The starting design was a 93-residue minibinder that laid its first two helices against a bacterial pyridoxamine 5'-phosphate oxidase N-terminal domain-containing protein. All structures and binding changes described here were computed, and none was observed in an experiment.

Target sequence: MSKIYDFLTEAKFFFIATNDGDQPKLRPFGSHIEMDGKIMFAVGDQKAVYKQMLANPLCEIAACKPDGVWLRYTGKIVFDDEPEYLEAMYATSPLLKEIYNEKTGFKMKIFHLEDATAFIMPPIGEPEKLL

Starting binder sequence: FEEELAAHIKAFLTLNLTIAELDKNGARDDLLEQLWDTMDAAEQNIMLVWDELANNGDPKEIRRLFKEIKRLHKRAVRLVAKATKQVAEDANS

The predicted pose of the binder on its target:
Amino acid sequence: MSKIYDFLTEAKFFFIATNDGDQPKLRPFGSHIEMDGKIMFAVGDQKAVYKQMLANPLCEIAACKPDGVWLRYTGKIVFDDEPEYLEAMYATSPLLKEIYNEKTGFKMKIFHLEDATAFIMPPIGEPEKLL
Amino acid sequence: FEEELAAHIKAFLTLNLTIAELDKNGARDDLLEQLWDTMDAAEQNIMLVWDELANNGDPKEIRRLFKEIKRLHKRAVRLVAKATKQVAEDANS
């Protein structure tokens, strides 16, 4: 597993910033996998954030640990359609199958970041560039 | 704790469906945003209950998380009522 993936797992949940026109918006999320050299996340197609992602794919993810070390992970959202990614994402939490199914009609969208940069920010000292 | 978690998940899913229906019926974007922000927080707290049950089972932490899920669901219900009124008023204009 990559350093980015391990950091996100240790932080437990994190925030993604998207663009609502000119207004930045943030919300928490936590579902993530790593497959085929990509770190992937999930969003529901019913959510306002999904509409924001379609209109402008530029985003930034921030995760912070209790000791104040934090990750800045910035890039362009690109959606993935592979069925095996959906299967792997469903395996991360039983809640996802409760939300995303034929009965609700909601679809889980999987995405990764391209053209990305990533930094681990200490509270003291120099940032570590991961990408 | 499993029965209480199941009740919270059921309430959470009902709210998701209600918010999606409000969106279809022309609820304001600022209300929908507040609703989804609230539901995102509720979702994370539900996942934290599962993590706590699987690892530690600390009853104090589980009760704290349930209290927060209840608070978030109450906020969502108030916002649903506000959006429902707005949609109804727009339909009558």

On helix 1, binder residues I9, F12 and L13 covered a helical patch of the target formed by L95, E98 and I99, while binder L17 and A20 rested on target F106. Helix 2 met target L95 through E43, I46, M47 and W50. It also placed acidic side chains beside target lysines: E33 by K25, D40 and E43 by K47, and D51 by K12. Each replacement was made in the best design so far and judged against it.

The first design carried E43P in helix 2, replacing a glutamate that formed a salt bridge with target K47 and lay against target L95. Predicted binding was far weaker. The proline could not be placed with confidence, so its contacts were unknown. Proline lacks both the charge and the backbone amide hydrogen of glutamate, and it may have distorted the helix as well as removing the salt bridge.

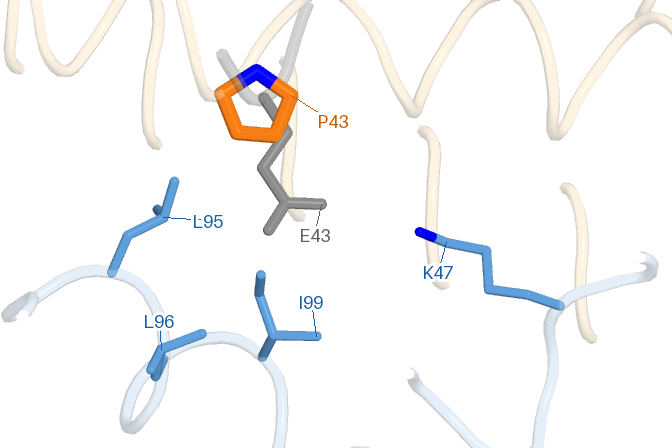
E43P beside target K47, L95, L96 and I99, with the old side chain in gray, the new one in orange and target residues in blue. Dashes in these pictures mark polar contacts in a single prediction; only those that persist from model to model count as bonds in the text.

E43V exchanged the same glutamate, with its contacts to target K47 and L95, for a small hydrophobic residue. This too was predicted to impair binding severely, and no reliable bound arrangement emerged. Both replacements removed the charge, but valine is also a poor helix former, so the two likely costs could not be separated.

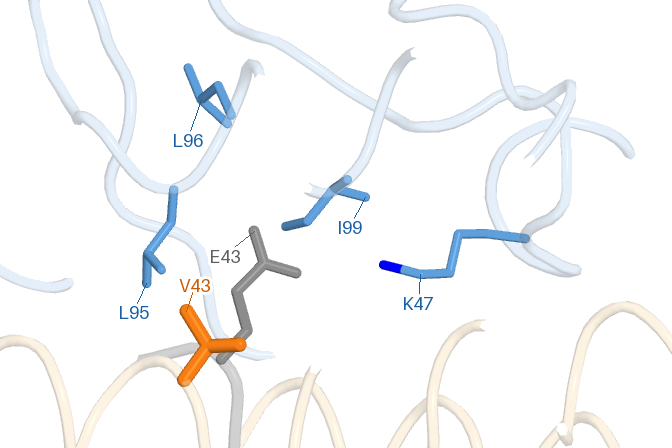
E43V with target K47, L95, L96 and I99.

In helix 1, F12K replaced an aromatic ring that sat on target L95 and I99. The design had much weaker predicted binding than the start. The lysine only grazed I99, which suggested that these aliphatic target residues needed a broad nonpolar partner that a flexible, charged chain could not supply.

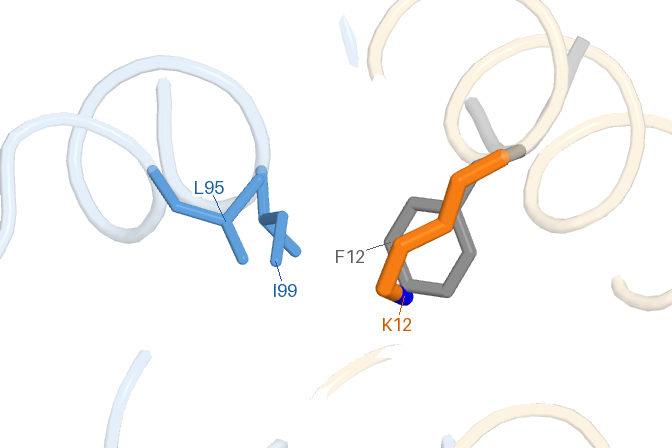
F12K next to target L95 and I99.

The neighboring replacement, L13D, put an aspartate where leucine had contacted target E98 and I99. It was predicted to impair binding. The new carboxylate lay close to that of E98, and repulsion together with lost nonpolar contact probably outweighed the packing gained by binder I9 on E98 and binder E43 on I99.

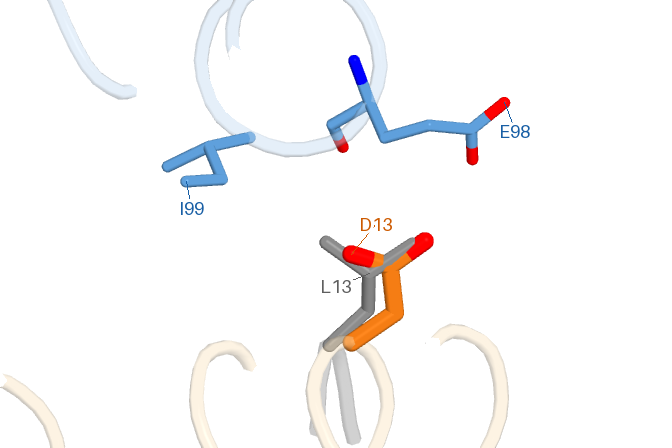
L13D alongside target E98 and I99.

E33Y altered a helix 2 glutamate that paired with target K25 but also lay near the like charge of target D20. Predicted binding was essentially unchanged, and the replacement was not kept. The tyrosine leaned on K25 without a salt bridge, so losing an attraction may have been offset by relieving a repulsion.

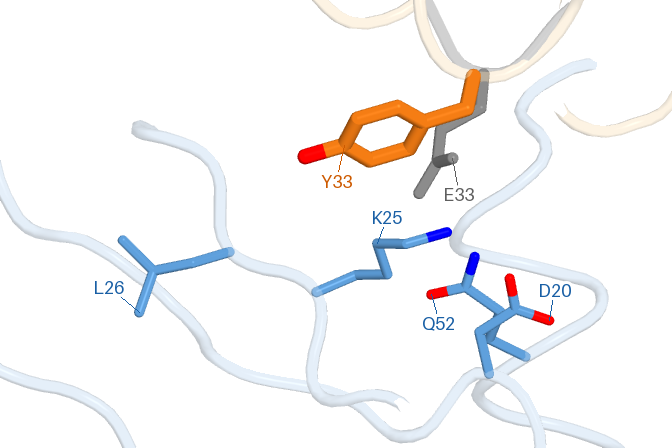
E33Y among target D20, K25, L26 and Q52.

L17Q introduced an amide in place of a helix 1 leucine that touched the target loop residues T104 and F106. The change was about neutral for predicted binding, leaving the start as the best design so far. Glutamine stayed against T104 and hydrogen-bonded to its backbone, which plausibly compensated for the lost contact with F106.

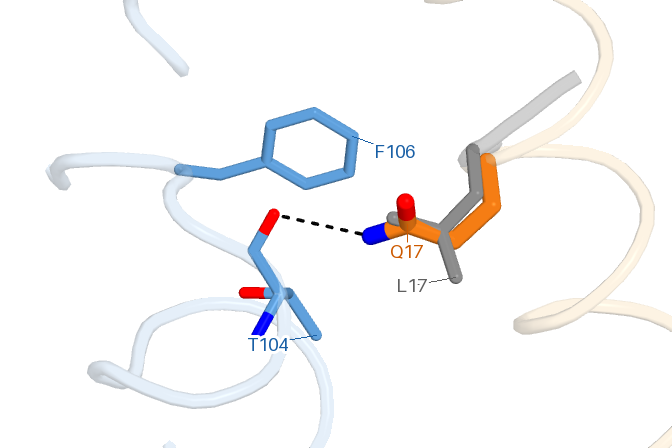
L17Q by target T104 and F106.

In D51Y, tyrosine took the place of the helix 2 aspartate that formed a salt bridge with target K12. Predicted binding weakened. The ring still lay against the lysine, but packing alone appeared to be a poor substitute for an opposite charge at this site.

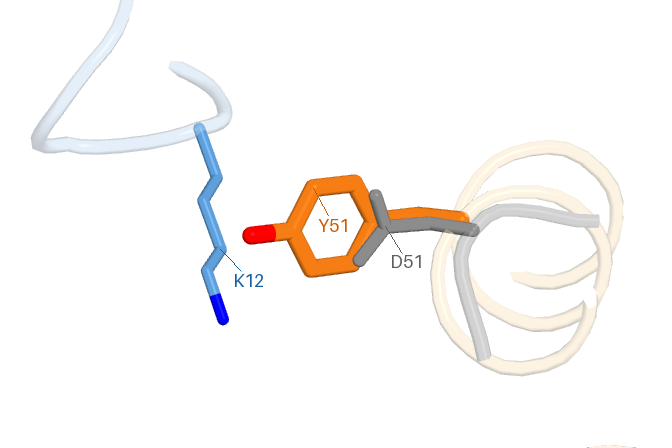
D51Y and target K12.

W50E replaced a helix 2 tryptophan that rested on target P94 and L95. It was predicted to improve binding, and this became the best design so far. The glutamate contacted target S93 and P94 and formed hydrogen bonds with S93 and the backbone of L95. A slimmer side chain may have fitted the start of this target helix better than the bulky indole. Elsewhere, binder I9 took over the contact with target E98 from binder L13.

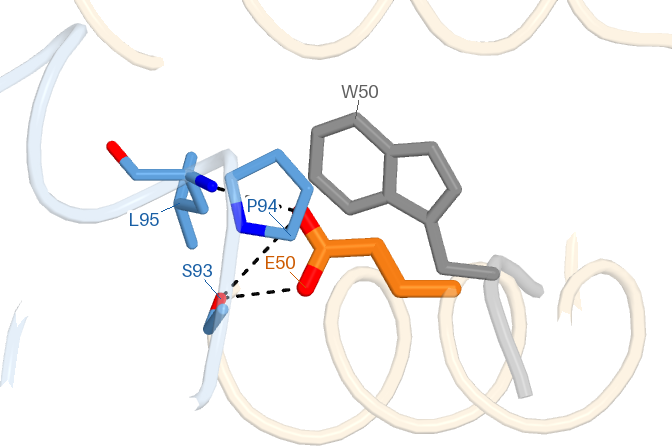
W50E at target S93, P94 and L95.

With E50 in place, Q44D changed a helix 2 glutamine that lay on target P28 and F29 and hydrogen-bonded to the target backbone at F29 and G30. The result was weaker predicted binding. Aspartate made only glancing contact with target F13, P28, F29 and G30, and its short, charged side chain was probably ill suited to this largely nonpolar surface.

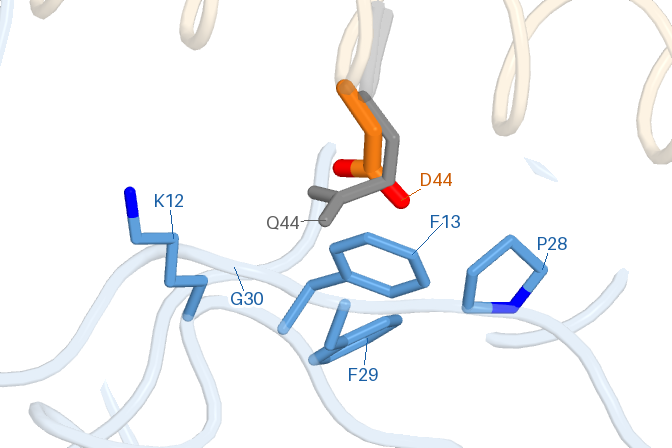
Q44D near target F13, P28, F29 and G30.

D40N neutralized a helix 2 aspartate that contacted target R27 and P28 and formed a salt bridge with target K47. Predicted binding stayed about the same, and aspartate was retained. Asparagine preserved the packing and reached K47 through a hydrogen bond, suggesting that size and polarity mattered more here than formal charge.

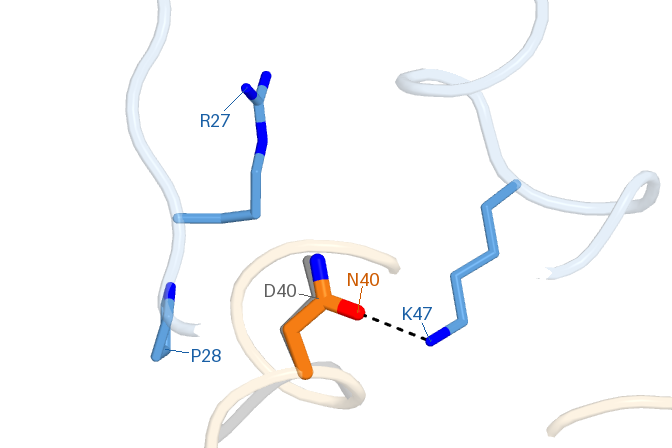
D40N with target R27, P28 and K47.

D40W placed tryptophan at the same site, where the aspartate sat among target R27, P28 and K47. This replacement was predicted to impair binding greatly. The indole reached target R27, F29, V43, K47 and V49, and other binder residues also gained contacts, so the extent of contact did not explain the result. The ring may have crowded the site while depriving K47 of a polar partner.

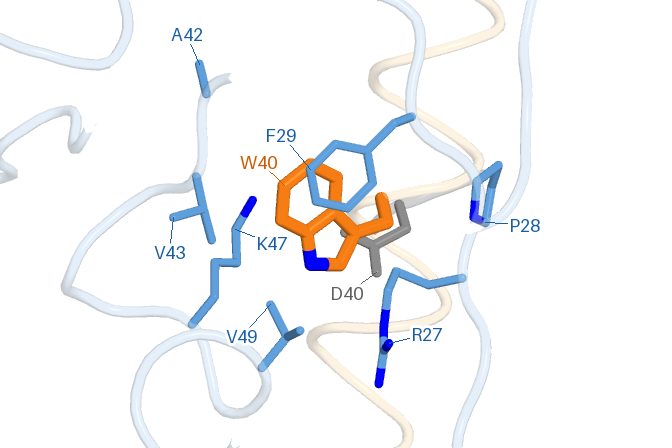
D40W amid target R27, F29, V43, K47 and V49.

E50I substituted isoleucine for the glutamate that touched target P94 and hydrogen-bonded to target S93 and the L95 backbone. Little changed in predicted binding, and E50 was carried forward. Isoleucine contacted only P94, while binder L13 regained target E98 and binder F12 lost target L95. The hydrogen bonds thus seemed dispensable when a medium-sized side chain supplied nonpolar packing on the proline.

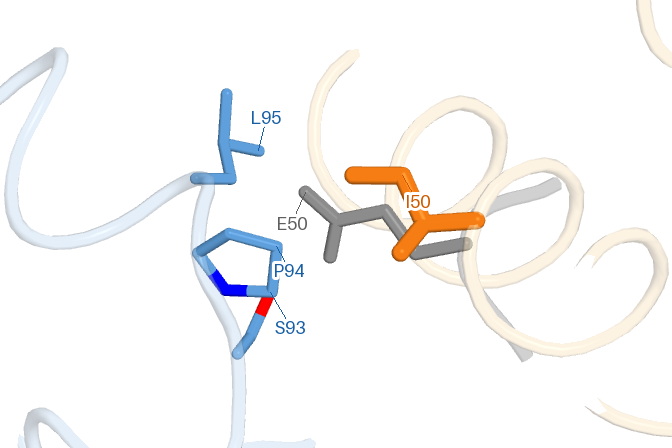
E50I beside target S93, P94 and L95.

I46R brought arginine to a helix 2 position where isoleucine lay against target L95. Predicted binding became far weaker. Arginine still touched L95, but binder F12 no longer did, and among other shifts binder Q44 lost its hydrogen bond to target G30. A long, charged side chain probably disturbed the hydrophobic cluster around L95.

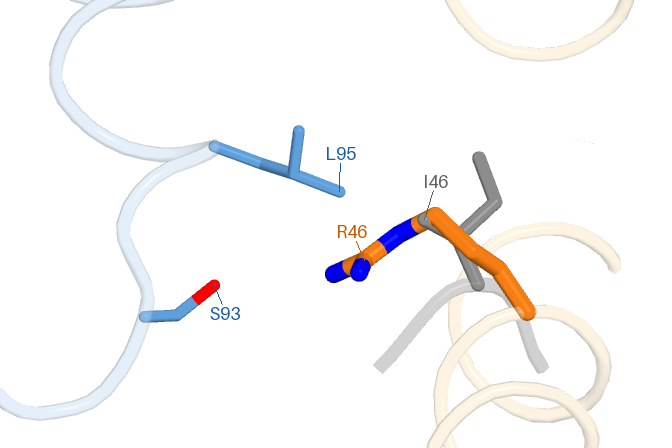
I46R next to target S93 and L95.

L13V shortened a helix 1 leucine that, in the best design so far, contacted target T104. Predicted binding was stronger, and the replacement was kept alongside W50E. Valine settled on target E98 and I99, the pair that leucine had touched at the start. A compact nonpolar group apparently fitted this surface well, without the repulsion that aspartate had introduced.

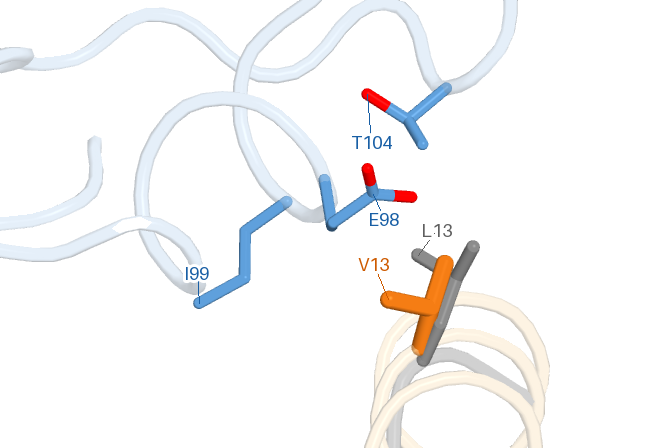
L13V with target E98, I99 and T104.

In that background, E50A cut the glutamate contacting target S93, P94 and L95 back to a methyl group. The truncation was predicted to impair binding. Alanine had no consistent contact with the target, and binder M47 gained target G30 but lost target L95 and L96. Taken with the tryptophan and isoleucine designs, this suggested that position 50 needed enough length to reach P94 without excessive bulk.

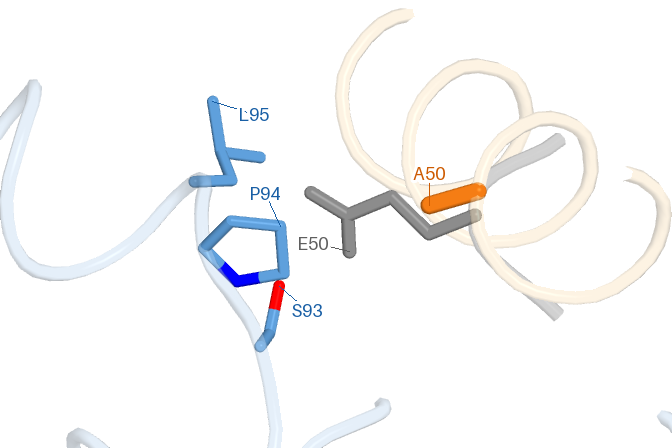
E50A near target S93, P94 and L95.

E33W placed a large aromatic group where glutamate lay near target D20 and paired with target K25. It made no appreciable difference to predicted binding and was not adopted. Tryptophan spread across target K25, R27, A48 and Q52. As with tyrosine, packing and relief from repulsion may only have balanced the lost salt bridge.

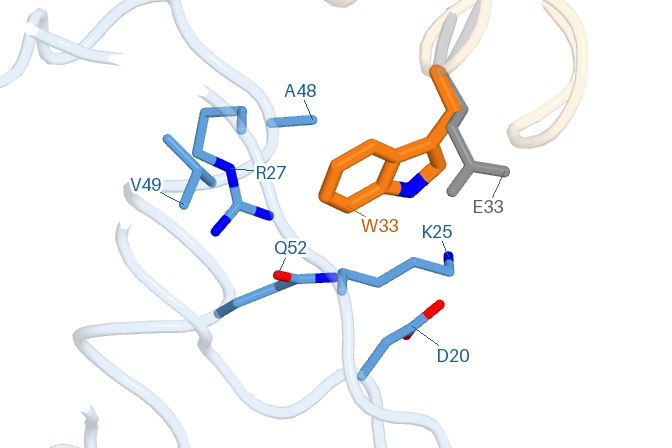
E33W among target D20, K25, R27, A48 and Q52.

Q44V replaced the glutamine, which by this stage lay against target F13 and P28 without its earlier backbone hydrogen bonds. The design had stronger predicted binding and became the best design so far. Valine contacted target F13, P28 and F29, while binder M47 gained target G30 and binder D51 recovered its salt bridge with target K12. Because the similarly sized aspartate had fared worse than glutamine, hydrophobic character was the likely advantage.

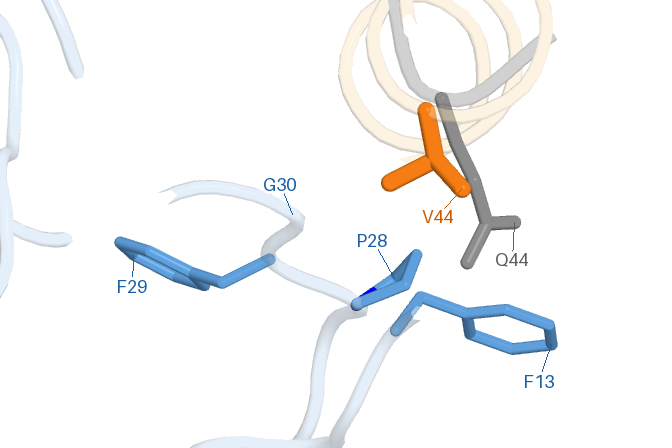
Q44V at target F13, P28, F29 and G30.

D51E added a methylene group to the acidic side chain paired with target K12. Predicted binding was comparable, so D51 remained. Glutamate formed the same salt bridge, and the flexible lysine presumably accommodated either length as long as the negative charge was present.

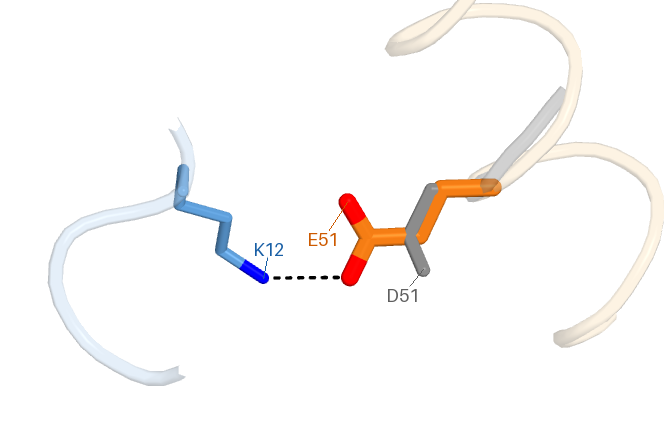
D51E beside target K12.

L17K put lysine in place of the leucine resting on target T104 and F106. It was predicted neither to improve nor to impair binding appreciably, and leucine was kept. Lysine touched both target residues, probably through the aliphatic part of its chain. Like the glutamine design, this pointed to a partly exposed position that tolerated polar groups.

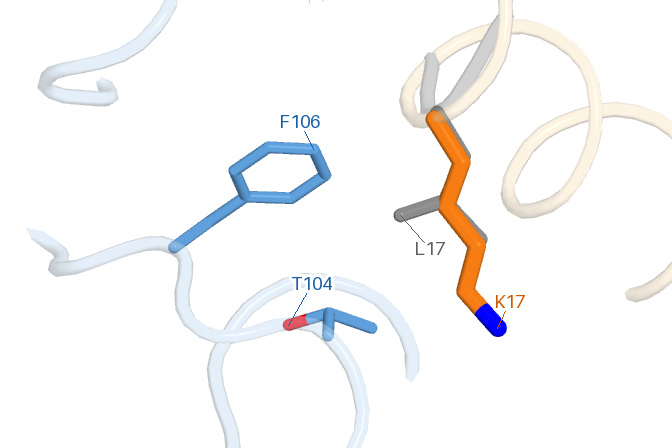
L17K alongside target T104 and F106.

The best design overall combined L13V/Q44V/W50E. Its predicted binding was far stronger than that of the start, and its interface was modelled with confidence.

Final binder sequence: FEEELAAHIKAFVTLNLTIAELDKNGARDDLLEQLWDTMDAAEVNIMLVEDELANNGDPKEIRRLFKEIKRLHKRAVRLVAKATKQVAEDANS

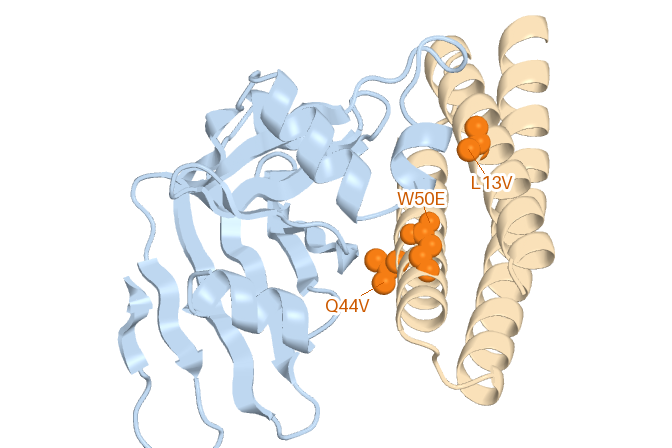
The final complex, with the target in pale blue, the binder in pale orange and the side chains that differ from the start as orange spheres.

Overall, the predictions favored nonpolar cover for two patches of the target. The helical patch at target L95 and I99 was best served by phenylalanine at binder position 12, a compact valine at 13 and isoleucine at 46, while the patch at target F13, P28 and F29 favored valine at binder position 44. Around these, the predictions favored glutamate at binder position 43 and a small polar residue at 40, both facing target K47, and either acidic residue at 51, facing target K12. Binder position 50 did best with a medium-sized side chain, glutamate or isoleucine, that reached target P94. Binder positions 17 and 33 tolerated the replacements tried without benefiting from them. The choices predicted to impair binding, and so to be avoided in the binder, were lysine at 12, aspartate at 13 or 44 and arginine at 46, all of which brought charge to a nonpolar patch, along with proline or valine at 43, tryptophan at 40 or 50, alanine at 50, and tyrosine in place of the acid at 51.